# Fitting a nanobody to an amidase, side chain by side chain

A glutamate on a β-strand, flanked by histidines in a site built mostly of loops, marked the spot where this nanobody met its target, N-acetylmuramoyl-L-alanine amidase. Every structure and binding effect here came from a structure prediction model and its assessment of the interface, not from experiment.

Target sequence: MATPITAKALLEALDKEGVKVDEVRNWREHNRNQQGPWGPVHGIMIHHTVTSGAKETVDLVYDGRSDLPGPLAHGCITKDGTVHLTGHGRANHAGTGDGDVLRAVIAERSTPDPNEQDTDGNTHFYGFECENLGDGDDPWPDEQIDAIVRASAALCRHHGWNARSVIGHLEWTNQKTDPRGFTMDALRKKITERLK

Starting nanobody: QVQLQESGGGLVQAGGSLRLSCAASGTTFSIHYMGWYRQAPGKERELVAGIFSNGNIEYADSVKSRFTISRDNAKNTVYLQMNSLKPEDTAVYYCAAELNEIHPTLYWGQGTQVTVSS

Numbering ran sequentially along each chain, with no antibody scheme. All substitutions were in the nanobody, mostly in its binding loops (CDR1 to CDR3), and the residues they touched were the target's. Each mutant was compared with the working design, the best found up to then.

## 1. Threonine 105 to valine, leucine 106 to tyrosine

In CDR3, Thr105 hydrogen-bonded to the target's Lys176, while Leu106 paired backbones with Gln175 and rested against Thr177. Replacing both was predicted to be strongly deleterious. The model found no convincing complex, so neither the missing hydroxyl nor the added ring could be singled out.

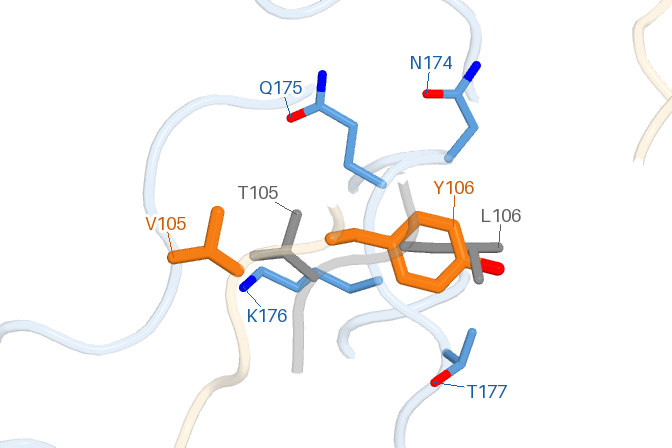
Leucine 106 to tyrosine and threonine 105 to valine near Gln175, Lys176 and Thr177, with old side chains gray, new ones orange and target residues blue. The close-ups each come from a single predicted structure, whose polar contacts are dashed; the text goes by what most predictions agree on, which may be fewer bonds.

## 2. Phenylalanine 52 and asparagine 54 to tyrosine, threonine 105 to asparagine

In CDR2, Phe52 lay against the target's Asp135 and Arg180, and Asn54 hydrogen-bonded to Asp135. Thr105 held Lys176. This mutant was far less likely to bind, by the model, and could not be placed reliably. Two neighboring tyrosines may have crowded the Asp135 loop.

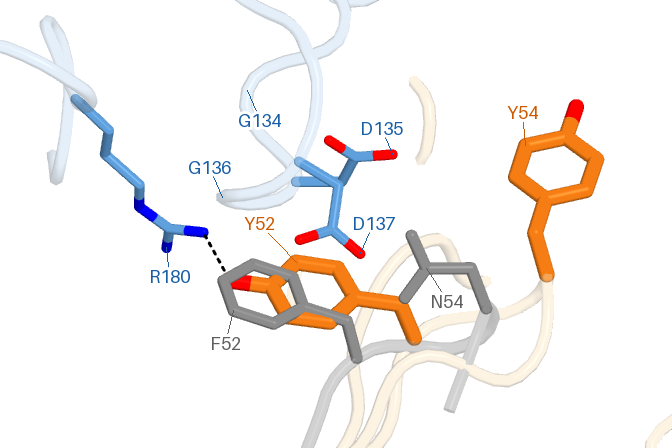
Phenylalanine 52 and asparagine 54 to tyrosine, beside the target's Asp135 and Arg180.

## 3. Phenylalanine 52 to threonine, isoleucine 102 to leucine, proline 104 to methionine

Phe52 covered Asp135 and Arg180. In CDR3, Ile102 nestled among the target's Thr49, Leu60, Leu72 and that strand glutamate, Glu129, while Pro104 touched His48, Val50 and Asp178. Much weaker binding was predicted. With three packing residues reshaped and no dependable structure, the cause stayed open.

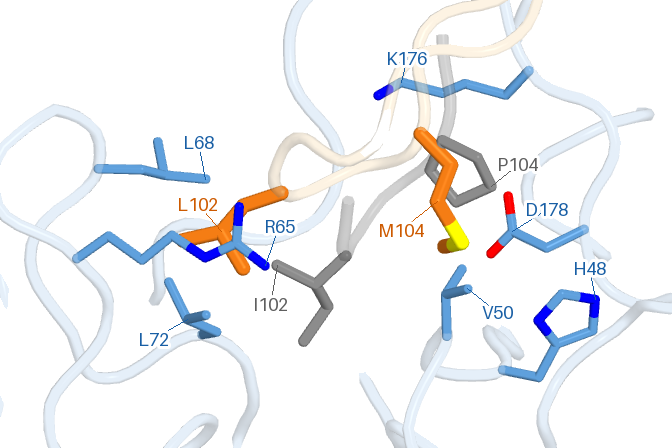
Isoleucine 102 to leucine and proline 104 to methionine, near the target's His48, Val50 and Leu72.

## 4. Phenylalanine 29 to valine, histidine 32 to tyrosine, histidine 103 to proline

In CDR1, Phe29 had no lasting target contact, whereas His32 touched Val50 and Asp135 and bonded to the Gly134 backbone. His103 of CDR3 sat among His47, Leu72, His93 and His169, hydrogen-bonding to Glu129 and, through its own backbone, to Lys176. The model judged the trio highly deleterious and offered no trustworthy arrangement to explain why.

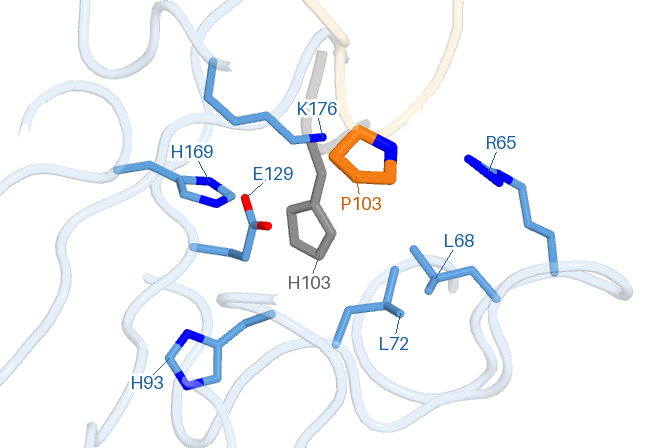
Histidine 103 to proline among the target's His93, Glu129 and His169.

## 5. Threonine 105 to glutamine

Here Thr105, the partner of the target's Lys176, changed alone. The mutant was predicted to bind more weakly, and its placement became uncertain. Glutamine can also form hydrogen bonds, so polarity alone was apparently not enough.

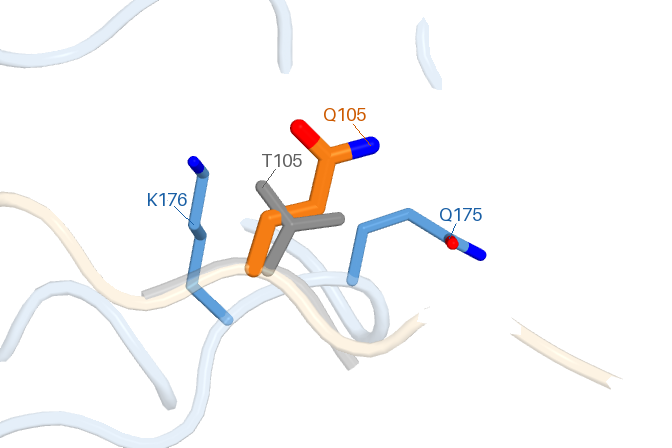
Threonine 105 to glutamine beside the target's Gln175 and Lys176.

## 6. Histidine 103 to proline

This substitution isolated His103, with its bonds to Glu129 and Lys176. By the model, binding became far less likely, and no credible complex emerged. Proline has no polar side chain or backbone NH, and it restricts a loop's shape, any of which might have mattered. The starting nanobody remained the working design.

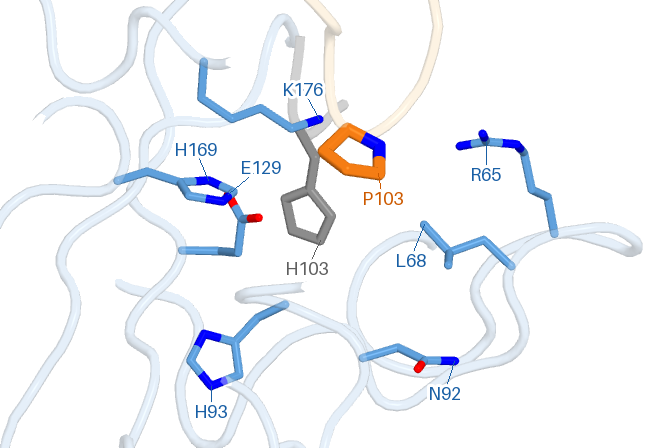
Histidine 103 to proline, with the target's His93, Glu129 and Lys176.

## 7. Glutamate 101 to arginine, proline 104 to serine

Glu101 of CDR3 formed a salt bridge with the target's Arg65, and Pro104 leaned on His48, Val50 and Asp178. The pair was predicted to be beneficial and entered the working design.

Arg101 lay against Arg65 despite their like charges and formed a salt bridge with Asp67. The Ser104 backbone bonded to Lys176. Nearby, Ile102 gained packing and a backbone hydrogen bond with Arg65, His103 traded His47 for Leu68, and Thr105 released Lys176. The new bridge, a freer backbone or both may have seated the loop better.

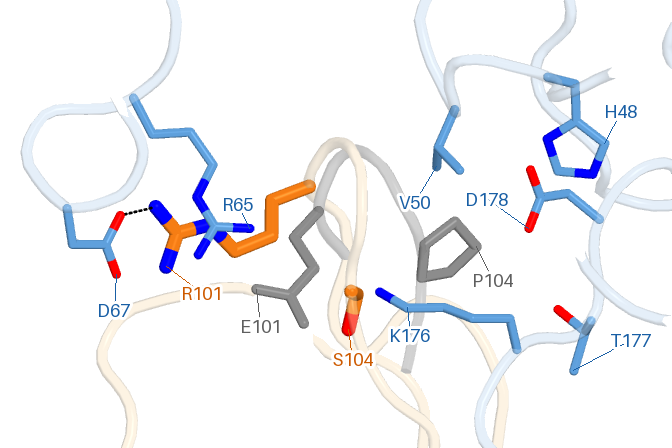
Proline 104 to serine and glutamate 101 to arginine, with the target's Arg65, Asp67 and Lys176.

## 8. Asparagine 100 to valine, arginine 101 to tyrosine, serine 104 to glutamate

Asn100 only grazed Val50, while Arg101 paired with Asp67 and Ser104 bonded to Lys176. Predicted binding fell sharply. No reliable structure resulted, though tyrosine could not have kept the salt bridge, which perhaps contributed.

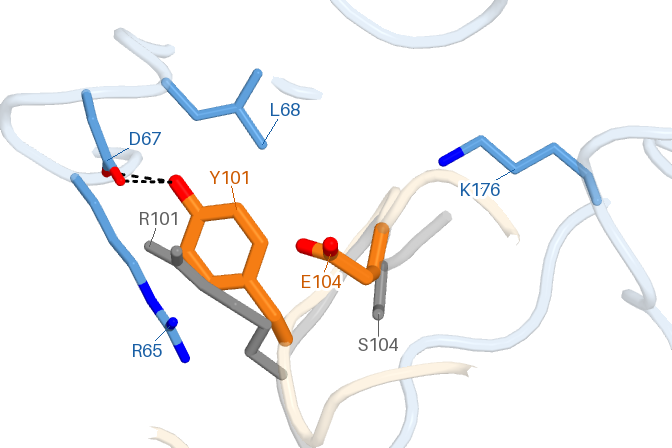
Arginine 101 to tyrosine and serine 104 to glutamate, near the target's Arg65, Asp67 and Lys176.

## 9. Tyrosine 33 to histidine, arginine 101 to lysine, histidine 103 to asparagine

Tyr33 of CDR1 brushed Arg180, and Arg101 bridged to Asp67. His103 touched Leu68, Leu72 and His93 and bonded to Glu129 and Lys176. This mutant was predicted to bind more tightly, and all three substitutions were kept.

His33 and Lys101 preserved their predecessors' contacts. Asn103 gave up Glu129 but retained Leu68 and the backbone bond to Lys176, adding a side-chain bond to that lysine. This may have offset losses elsewhere: Ile102's packing against Arg65 and a bond Thr105 had been making to the Gln175 backbone.

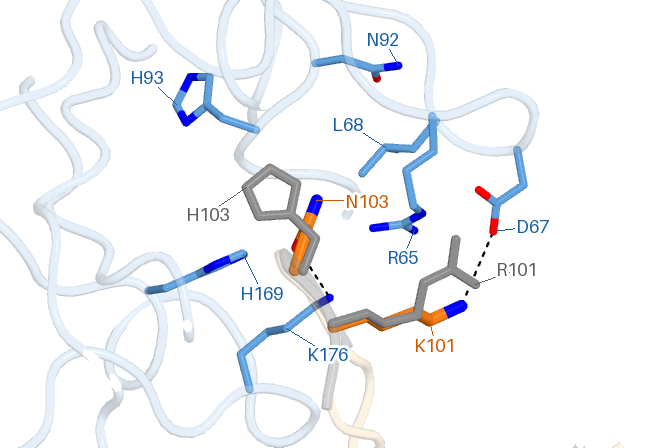
Histidine 103 to asparagine and arginine 101 to lysine, with the target's Asp67, Leu68 and Lys176.

## 10. Histidine 33 to tyrosine, asparagine 56 to serine, leucine 106 to isoleucine

His33 skimmed Arg180, Asn56 of CDR2 bonded to the Asp135 backbone, and Leu106 lay along Gln175 and Thr177. The combination came out as deleterious in the prediction. Tyr33 and Ile106 kept the same partners, but Ser56, perhaps too short, lost its hydrogen bond. Ser104's bond to Lys176 also went, as did Asn54's packing against Asp135 and that of framework residue Glu44 against Asp113.

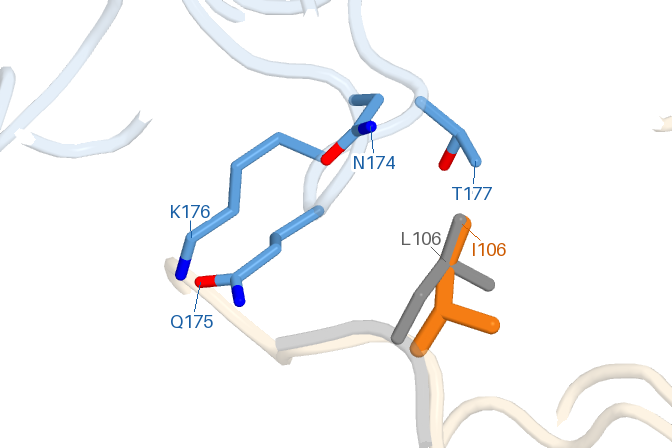
Leucine 106 to isoleucine along the target's Gln175 and Thr177.

## 11. Lysine 101 to arginine

Lys101 rested on Arg65 and paired with Asp67. Restoring arginine made binding more likely, by the model, and it joined the working design. Its partners were unchanged, but Thr105 regained its bond to Gln175. Arginine's flat charged group may stack better against Arg65 while reaching Asp67. The gain in mutant 9 therefore probably came from position 33, 103 or both.

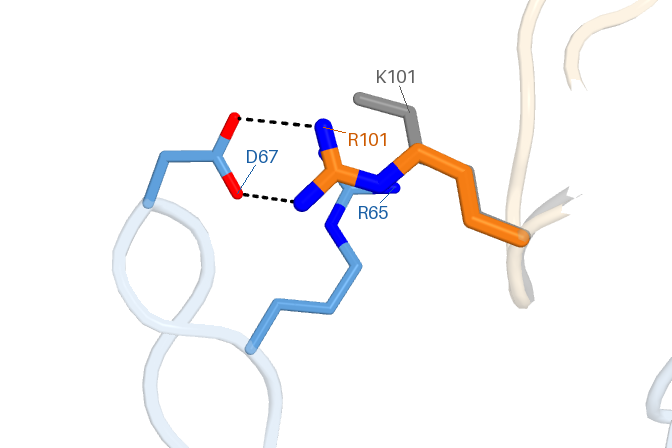
Lysine 101 to arginine beside the target's Arg65 and Asp67.

## 12. Glutamate 58 to aspartate, isoleucine 102 to valine

Glu58 of CDR2 made no persistent contact, while Ile102 filled the space among Thr49, Leu60, Arg65, Leu72 and Glu129. These substitutions were predicted to weaken binding greatly. Asp58 stayed clear of the target, and Val102 kept its backbone bond but stopped packing against Arg65 and Glu129. An underfilled pocket seemed the likelier cause, although valine was not tested alone.

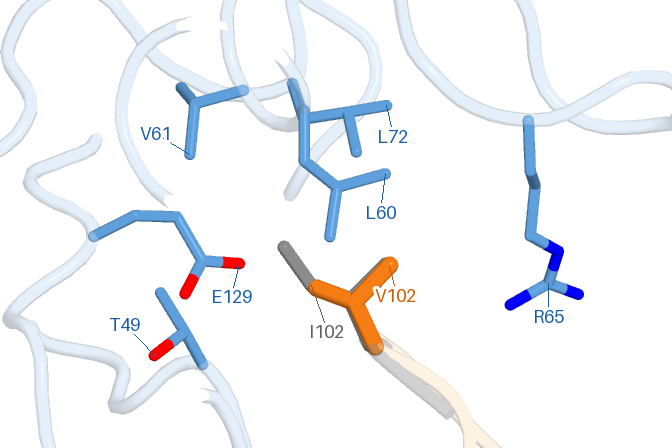
Isoleucine 102 to valine among the target's Thr49, Leu60, Leu72 and Glu129.

## 13. Phenylalanine 52 and arginine 101 to tyrosine, isoleucine 102 to glutamine

Phe52 met Asp135 and Arg180, Arg101 bridged to Asp67, and Ile102 occupied its pocket. The model rated this mutant much less likely to bind.

The nanobody shifted, leaving Tyr101 and Gln102 with only glancing contacts, and hydrogen bonds from Asn103 to Lys176, Thr105 to Gln175 and His32 to Leu133 disappeared. New bonds from Tyr52 to Arg180 and Trp108 to Asn174 did not compensate. Polar glutamine probably suited the leucine-lined pocket poorly, compounding the lost salt bridge.

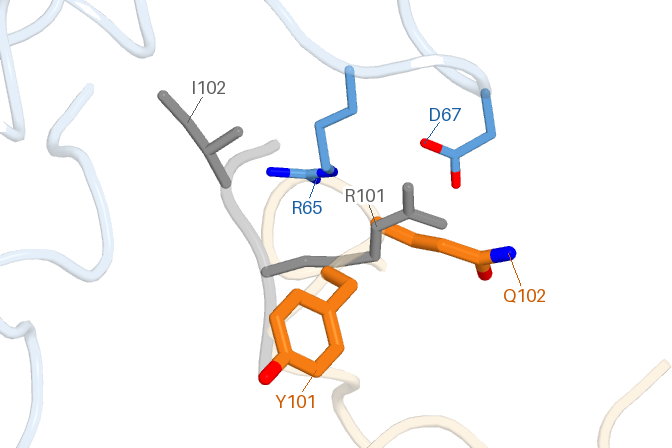
Isoleucine 102 to glutamine and arginine 101 to tyrosine near the target's Arg65 and Asp67, with the old binder overlaid on the new pose.

## 14. Phenylalanine 52 and asparagine 56 to glutamine, leucine 106 to phenylalanine

Phe52 and Asn56 both engaged Asp135, and Leu106 ran beside Gln175 and Thr177. The predicted effect was severely deleterious. The model settled on no clear complex, so contacts could not explain the loss.

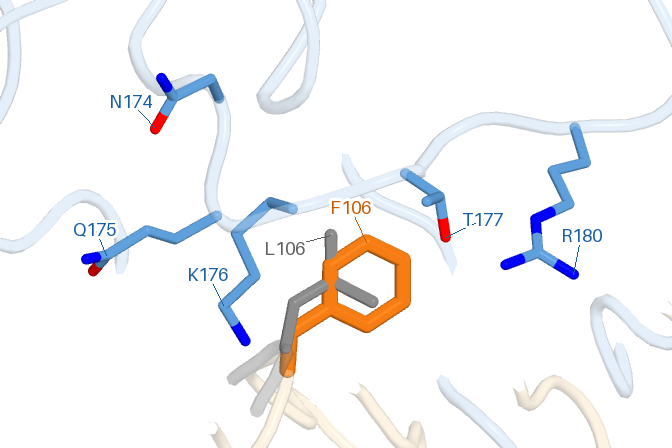
Leucine 106 to phenylalanine near the target's Gln175, Thr177 and Arg180.

## 15. Arginine 101 to tryptophan

Arg101 touched both Arg65 and Asp67. With tryptophan, the nanobody was predicted to bind more weakly, so arginine stayed. Trp101 still lay against Arg65 but lost Asp67, suggesting that the salt bridge was worth more than relief from like-charge repulsion.

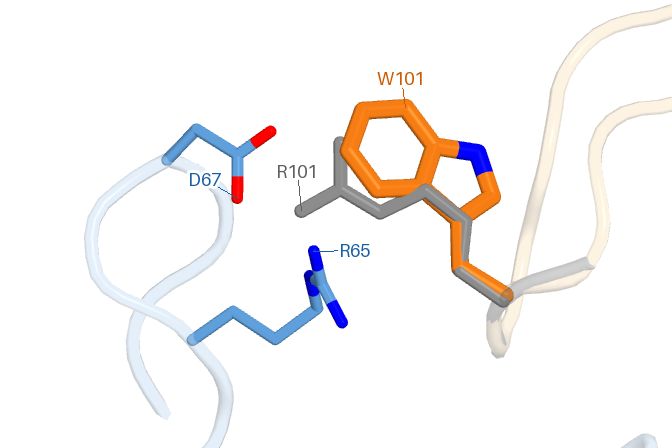
Arginine 101 to tryptophan beside the target's Arg65 and Asp67.

## What the target wanted

The best design was mutant 11, predicted to bind far more tightly than the start. It carried tyrosine 33 to histidine, glutamate 101 to arginine, histidine 103 to asparagine and proline 104 to serine.

Final nanobody: QVQLQESGGGLVQAGGSLRLSCAASGTTFSIHHMGWYRQAPGKERELVAGIFSNGNIEYADSVKSRFTISRDNAKNTVYLQMNSLKPEDTAVYYCAAELNRINSTLYWGQGTQVTVSS

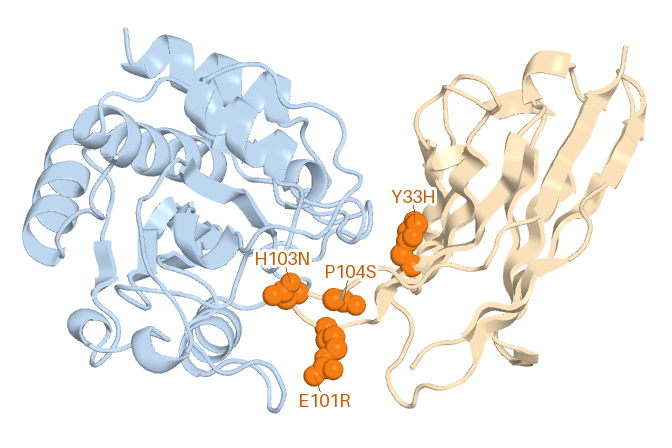
The final complex, with the target pale blue, the nanobody pale orange and side chains that differ from the start as orange spheres.

The predictions favored an interface led by CDR3. Position 101 did best with a positive charge reaching the target's Asp67, and arginine beat both lysine and tryptophan in direct comparisons. Isoleucine at 102 filled the pocket by Leu60 and Leu72. Small polar residues, Asn103 and Ser104, bonded to Lys176, though neither was tested alone, while Thr105 and Leu106 held the Gln175 backbone.

In support, the nanobody's His32, Phe52, Asn54 and Asn56 offered rings and hydrogen bonds to the Asp135 loop, and its unvaried Glu98 paired with Arg180. The predictions argued against proline at 103 and glutamine at 105. Every mutant that replaced Phe52, Ile102 or Leu106 also fared worse, always alongside other substitutions, so even conservative swaps there called for caution.